# Meeting a Greasy, Charged Helical Face: A Nanobody Against a MafI Family Protein

Some binding sites ask for grease and others for charge. This one asks for both at once. The target is a MafI family immunity protein from Mucilaginibacter myungsuensis, and the surface in question is built from helices. Oily side chains line its middle, while acids and lysines sit among and around them. A binder has to bury something greasy without stranding those charges.

The binder is a nanobody, a single antibody domain that reaches its target mainly through three loops, CDR1, CDR2 and CDR3. Residues are numbered sequentially along each chain as shown, not by an antibody scheme. All structures and outcomes here are computed by modelling, and no experiment has confirmed any of them.

Target: MSYVRNTKVVDDQIMRLLIAAEFLGVSGKEVDSFKEYLEYNETEIAFDFVVNRLYNNNIEISPDVYRLICNISGLLALSNSEYDFIRELIRDDNKIPEPVKLGITKLIGSLDQPRPTDMDL

Starting nanobody: QVQLQESGGGSVQAGGSLRLSCVASGSSIWRYVLDWYRQAPGKQRELVAGIDFTGDTNYGDFVKGRFTISRDNAKNTVYLQMDSLKPEDTAVYYCAAEDVLNPDNEPDYWGHGTQVTVSS

The two are predicted to dock like this:
Amino acid sequence: MSYVRNTKVVDDQIMRLLIAAEFLGVSGKEVDSFKEYLEYNETEIAFDFVVNRLYNNNIEISPDVYRLICNISGLLALSNSEYDFIRELIRDDNKIPEPVKLGITKLIGSLDQPRPTDMDL
Amino acid sequence: QVQLQESGGGSVQAGGSLRLSCVASGSSIWRYVLDWYRQAPGKQRELVAGIDFTGDTNYGDFVKGRFTISRDNAKNTVYLQMDSLKPEDTAVYYCAAEDVLNPDNEPDYWGHGTQVTVSS
């Protein structure tokens, strides 16, 4: 159970995902409720809720958001298949409006396309 | 949309302390970069302190360790603790919130301001 290691790091990454999710169309009320789980150290629950909300509402994501999800899964030591279903929502990078790409890049920072180690395996 | 309301300003003698509060409504502040700005008569508005959604802080050079920004997301409030106040700190202090996804990197929401007056 390694989800408690780097709690600050994984919580920060989930907060970035929550902000991205709201930008992409998840309601602010729902995002606030998911954030509350982080305040109670329910980190995996918060992550599960936001990823499932993206999927259930058919909210398209960018490759950068997908990589963020993969990185969080790795930090939580989740199996690489647990969230494979989210790949259906990935929109081609060249079809994403430029203001959206810039906003997501600013939010996530320059994630040097990290090689997902634990999530993909 | 978030609305910001400052309080805690007032008059104090040099060397004294004040604590400013800024309460937000309409949206939860945890997602914003929160700032304090100030504007003295005849001067441009200047950044005093900022705190991002991860808790990282930054300060204007003139602060020199005298002020501390903090946030309490549960109370939807941001604070500025001002210690060792000087007459040159006299200004209207503004709370501001910045949406990190907005490409212009400037505050999107502003409070109405609260007056701080430091007498020598």

## The starting contacts

In the starting model, W30 in CDR1 lies across the target's M15, L18, I19, V31 and K35 and hydrogen-bonds to D32. Its neighbor R31 forms salt bridges with the acids E22 and D32. In CDR2, F53 packs against M15, R16, I19 and L107, and the backbone of T54 hydrogen-bonds to K8. CDR3 covers the other side: L101 fills a greasy spot between I19, F23, G103 and L107, E98 pairs with K106, and the backbones of V100 and N102 also hydrogen-bond to that lysine.

Each round below swaps one or more binder residues in the best design so far. It is worth pausing after each swap to guess the result.

## CDR3 beside K106 and L107

The first round joins V33->N + D99->R + L101->V + P103->V. V33, in CDR1, has no steady contact with the target, nor does P103. D99 only grazes K106, while L101 is the greasy plug described above. Together the swaps are predicted to stabilize the complex, and this version becomes the best design so far. V101 keeps F23, G103 and L107 but gives up I19, and V103 gains a greasy contact with L102. N33 and R99 touch nothing steadily. Some contacts by R31 and T54 disappear, so the gain is not simply a matter of more contacts. One plausible contribution is the new oily contact at 103, though the four swaps cannot be separated.

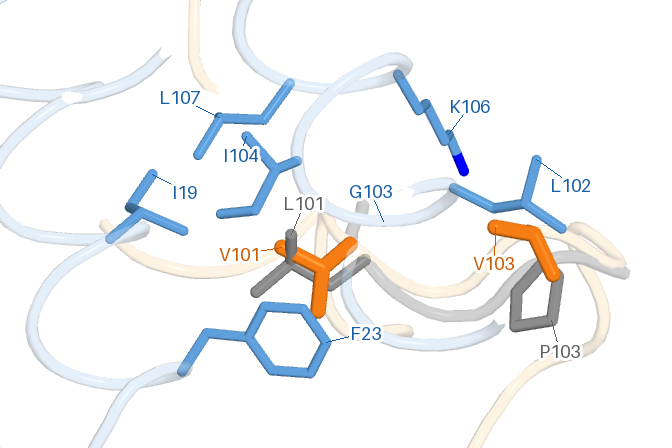
Close-up of L101->V and P103->V, with the old side chains in gray, the new ones in orange and target residues including F23, L102, G103 and L107 in blue. Only one of the repeated predictions is pictured each time, with dashes for its possible hydrogen bonds; the text follows the consensus of the predictions, so the two can differ.

Next comes V100->Y + N105->D. V100 now packs against I19, and its backbone holds K106; N105 has no steady contact. The pair ranks far lower, so the best design so far stays as it was. Y100 leans on L107 instead, and both the I19 contact and the backbone hydrogen bond are gone. Tyrosine is much bulkier than valine, which may be what disturbs this spot, but N105->D came along and shares the doubt.

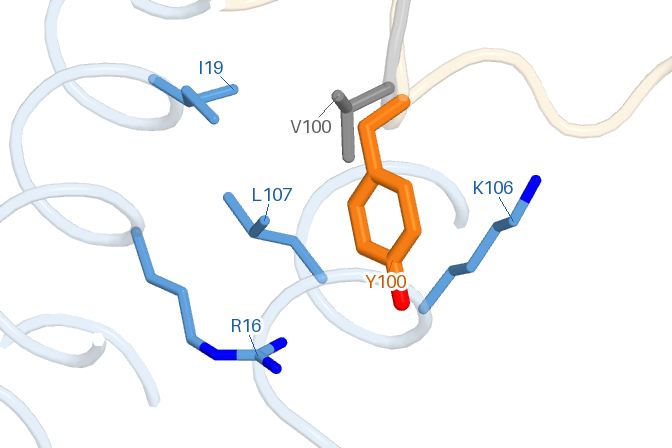
Close-up of V100->Y near the target's R16, I19, K106 and L107.

## CDR1 over the acids, with CDR3 alongside

The next swap stands alone: R31->Y. In the current design R31 bridges to both E22 and D32 and rests against G28. The change is predicted to destabilize the complex severely, and R31 stays. The model no longer settles on a dependable placement, so Y31's contacts can't be read. The likely reason is charge: tyrosine is neutral and cannot answer two acids as arginine does.

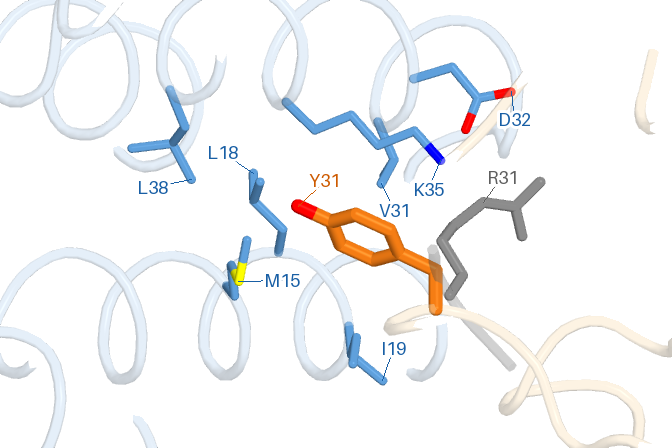
Close-up of R31->Y near target residues including I19, V31, D32 and K35.

Back in CDR3, V100->A is tried by itself. V100 offers its packing on I19 and its backbone hydrogen bond to K106. The predicted result is essentially level, so the swap is not carried forward. A100 still meets I19 but loses the bond to K106, while R31 regains packing on I19 and T54 regains its contacts with K8 and D12. Perhaps the gains offset the loss; in any case, a smaller greasy residue seems to be tolerated here.

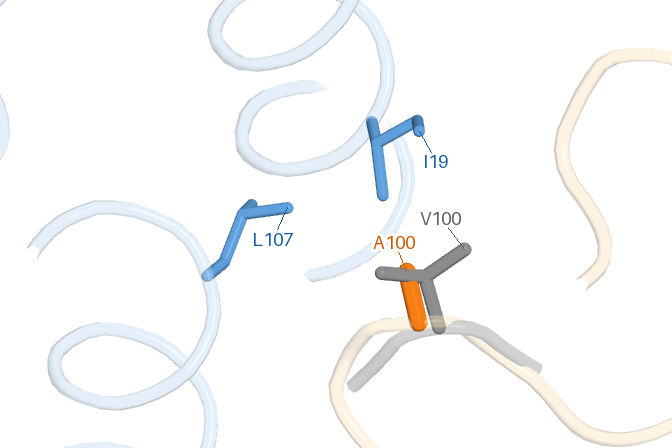
Close-up of V100->A near the target's I19 and L107.

W30->L tests the broadest contact in CDR1, the tryptophan spread over M15, L18, I19, V31 and K35 and bonded to D32. The leucine version ranks far lower, and W30 remains. No trustworthy pose comes out of the model. Leucine is greasy too, so grease alone is apparently not enough; it is smaller than tryptophan and cannot hydrogen-bond through its side chain.

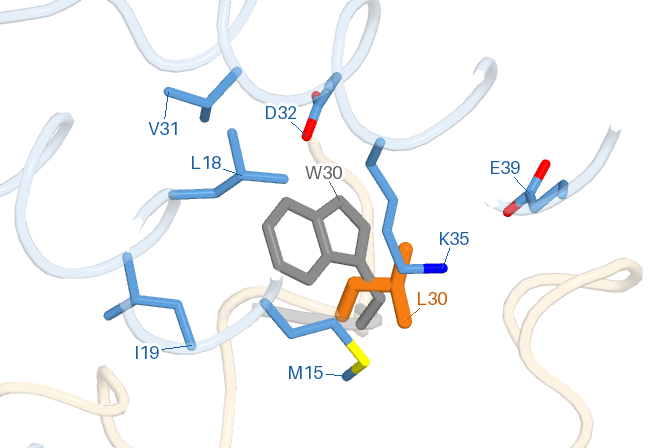
Close-up of W30->L, laid onto the earlier design's pose, near target residues including M15, I19, V31 and D32.

A second change at that position arrives with one in CDR3: W30->Y + V103->E. W30 has the same contacts as before, and V103 packs against L102. This pair, too, is predicted to destabilize the complex by a wide margin, and the best design so far is unchanged. Again the predicted placement is too uncertain to read. Tyrosine is aromatic but smaller than tryptophan, and may cover too little of the patch; the glutamate, which puts a charge where valine met leucine, could equally be to blame.

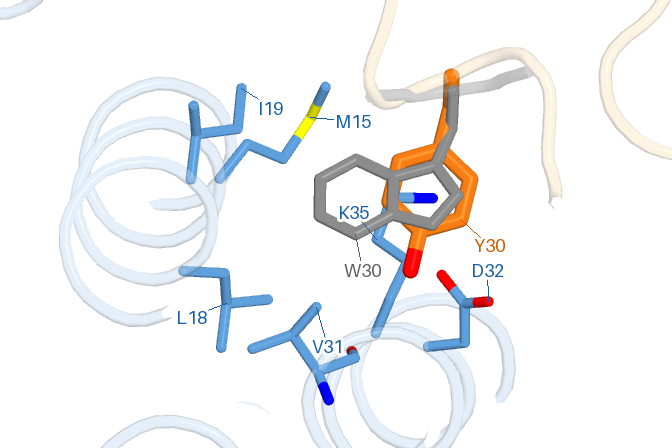
Close-up of W30->Y, laid onto the earlier design's pose, near target residues including M15, L18, V31 and D32.

## The tip of CDR3

V100->A returns, now with V101->L. V100 has its contacts with I19 and K106, and V101 sits against F23, G103 and L107. The pair ranks higher and becomes the best design so far. A100 keeps I19, and L101 adds I104 to the residues valine already touched. Since V100->A alone made no real difference, the gain seems to depend on the leucine, alone or in combination, perhaps through its larger greasy surface.

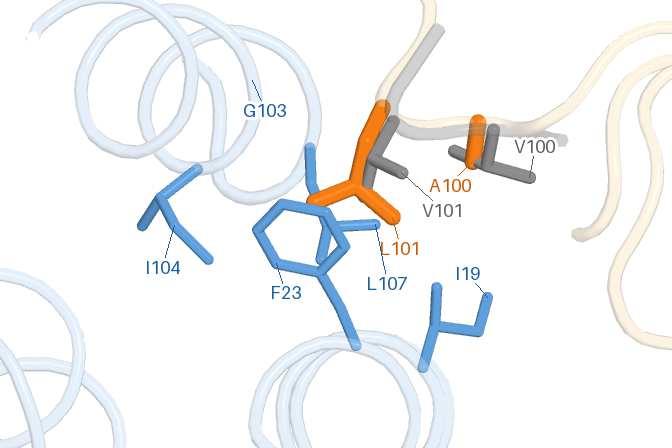
Close-up of V100->A and V101->L near target residues including I19, F23, I104 and L107.

## All three loops at once

Four swaps now span the interface: R31->Q + F53->H + L101->V + N102->L. R31 bridges to E22 and D32, F53 packs on M15, R16, I19 and L107, L101 sits in its greasy spot, and the backbone of N102 holds K106. The combination is predicted to be far less stable, and none of it is kept. The modelled interface is not settled enough to assign new contacts. Glutamine lacks arginine's charge, which fits the earlier loss at 31, but no single swap can be held responsible.

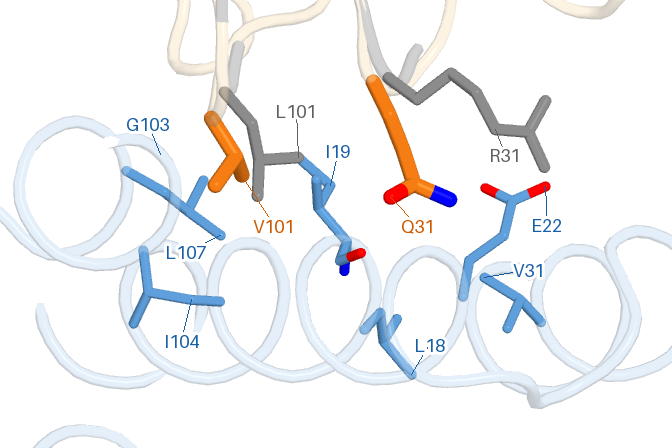
Close-up of R31->Q and L101->V, laid onto the earlier design's pose, near target residues including I19, E22, G103 and L107.

F53->Y + A100->L follows. F53 has the four contacts just listed, and A100 touches I19. The result falls far below the best design so far, which stands. Y53 retains only I19, and L100 still packs there. W30 is newly seen against M15, but R31 loses its packing on E22, N102 its bond to K106, and V103 its contact with L102. Tyrosine's added hydroxyl may suit this oily pocket poorly, though the bulkier leucine at 100 is an equally open explanation.

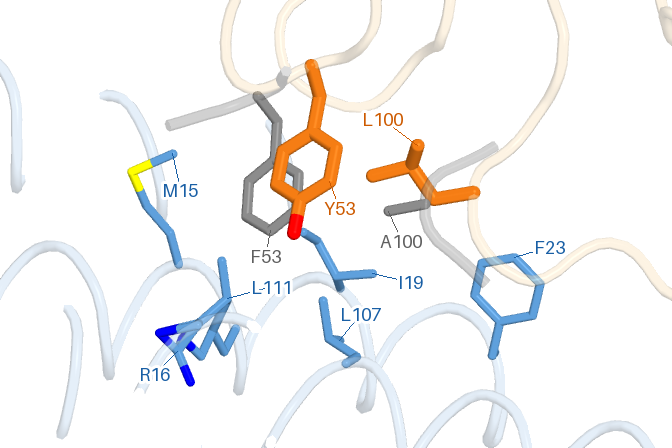
Close-up of F53->Y and A100->L near target residues including M15, R16, I19 and L107.

## CDR2 and the CDR3 backbone

The next set is D52->T + L101->P + V103->P + E106->V. The binder's D52 and E106 have no steady target contact; L101 packs on F23, G103, I104 and L107, and V103 on L102. The set ranks far lower and is dropped. P101 keeps only G103, and P103 merely grazes K106. W30 gains M15 and R99 gains a salt bridge with E22, while R31 stops packing on that acid. The shrunken greasy contact at 101 and 103 is a reasonable suspect.

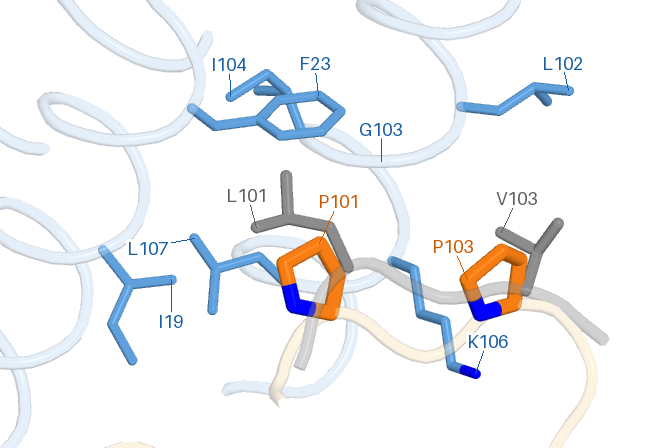
Close-up of L101->P and V103->P near target residues including F23, L102, G103 and K106.

D52->T is then tried alone, at a CDR2 position with no steady contact. It is predicted to stabilize the complex and becomes the best design so far. T52 touches nothing on the target either. The visible changes are elsewhere: W30 packs on M15, and E98 pairs with K106. How a swap at 52 would bring these about, the contacts don't say. The loss in the previous round must therefore come from its other swaps or from the combination.

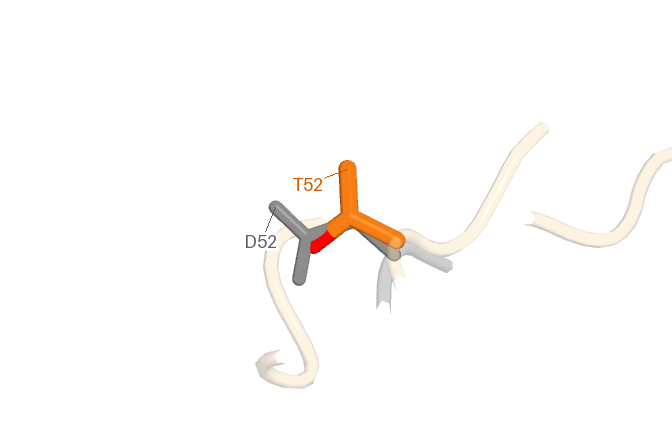
Close-up of D52->T, which has no target residue close enough to be drawn.

## CDR1 and CDR3 together

W30->D + L101->P changes two greasy anchors. W30 covers its usual patch and bonds to D32; L101 packs on I19, F23, G103, I104 and L107. The pair is predicted to destabilize the complex strongly, so both originals stay. The model gives no pose firm enough to interpret. Aspartate is small and negative, a poor match for an oily patch beside the target's own acid, but proline at 101 may contribute as well.

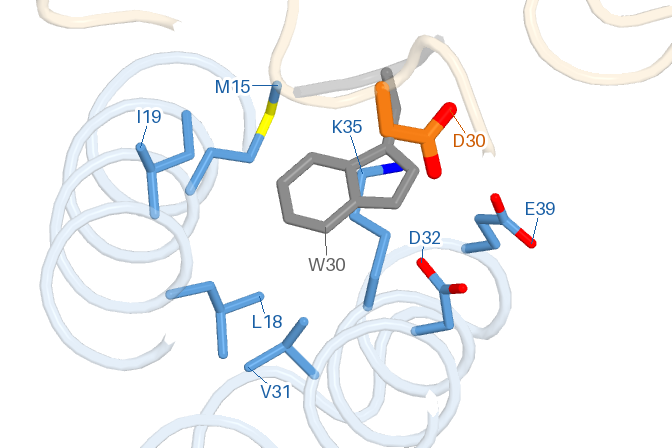
Close-up of W30->D, laid onto the earlier design's pose, near target residues including M15, I19, V31 and D32.

R31->H + A100->N comes next. R31 packs on I19 and E22 and bridges to E22 and D32; A100 rests on I19. This version ranks far lower and is set aside, again without a placement that can be relied on. Histidine is usually uncharged near neutral pH, so it may answer the two acids weakly. The polar asparagine facing I19 leaves the cause shared.

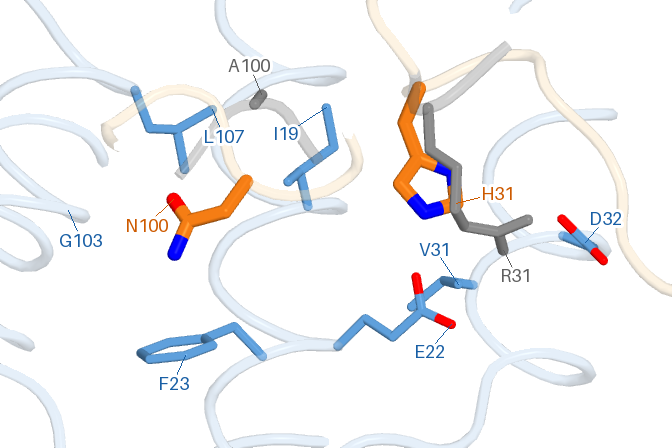
Close-up of R31->H and A100->N, laid onto the earlier design's pose, near target residues including I19, E22, D32 and L107.

E98->I + L101->G removes the salt bridge to K106 and nearly all of the side chain that L101 packs into its greasy spot. The predicted outcome is about even, and the best design so far is retained. I98 has no steady contact, G101 only skims its old neighbors, and A100 lets go of I19. In exchange, R99 bridges to E22 and packs on F23, and the backbone of V103 bonds to K106. These new contacts may compensate for those lost.

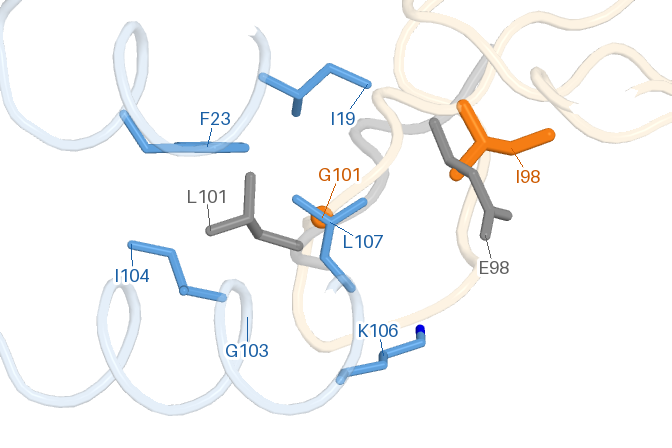
Close-up of E98->I and L101->G near target residues including I19, F23, G103 and K106.

G55->D + L101->V pairs a CDR2 glycine that has no steady contact with the leucine at the CDR3 tip. It ranks higher and is carried forward. D55 makes no steady contact either, and V101 keeps F23, G103 and L107 but releases I19 and I104. Fewer contacts and a better prediction do not explain each other, and the two swaps were not separated.

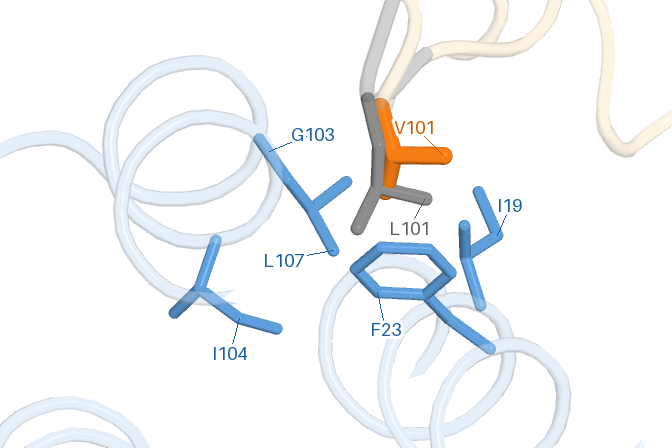
Close-up of L101->V near target residues including I19, F23, G103 and L107.

## The finished interface

That version is the overall best, and it is predicted to be far better than the starting nanobody. It carries V33->N, D52->T, G55->D, D99->R, V100->A, L101->V and P103->V.

Final nanobody: QVQLQESGGGSVQAGGSLRLSCVASGSSIWRYNLDWYRQAPGKQRELVAGITFTDDTNYGDFVKGRFTISRDNAKNTVYLQMDSLKPEDTAVYYCAAERAVNVDNEPDYWGHGTQVTVSS

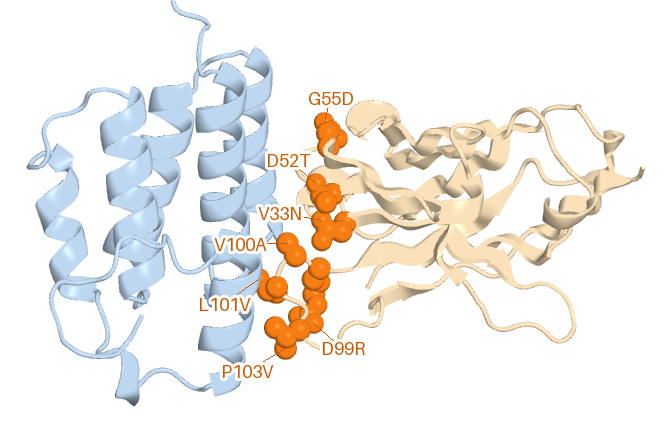
The whole final complex, with the target in pale blue, the binder in pale orange and the side chains that differ from the start shown as orange spheres.

## What this target wants from a binder

The predictions favor a large aromatic anchor at 30. Tryptophan covers M15, L18, I19, V31 and K35 and bonds to D32; leucine alone fails badly, and tyrosine and aspartate do so in pairs. They also favor arginine at 31, facing E22 and D32. Tyrosine alone is costly there, and glutamine and histidine appear only in losing combinations.

Position 53 seems to want plain phenylalanine, since histidine and tyrosine both sit in losing sets, though never alone. At 100, a small greasy residue is the safer choice: alanine and valine are nearly equal, while tyrosine, leucine and asparagine each came with a losing partner. Position 101 accepts valine or leucine against F23, G103 and L107, and proline there is best avoided, with the same caution about shared blame. Valine at 103 suits L102, whereas glutamate and proline appear only in losing sets.

K106 is met by E98 and the backbone of N102, but the even result with isoleucine at 98 suggests that the salt bridge can be compensated. Finally, positions without direct contact still matter: threonine at 52 helps on its own, for reasons the contacts leave open.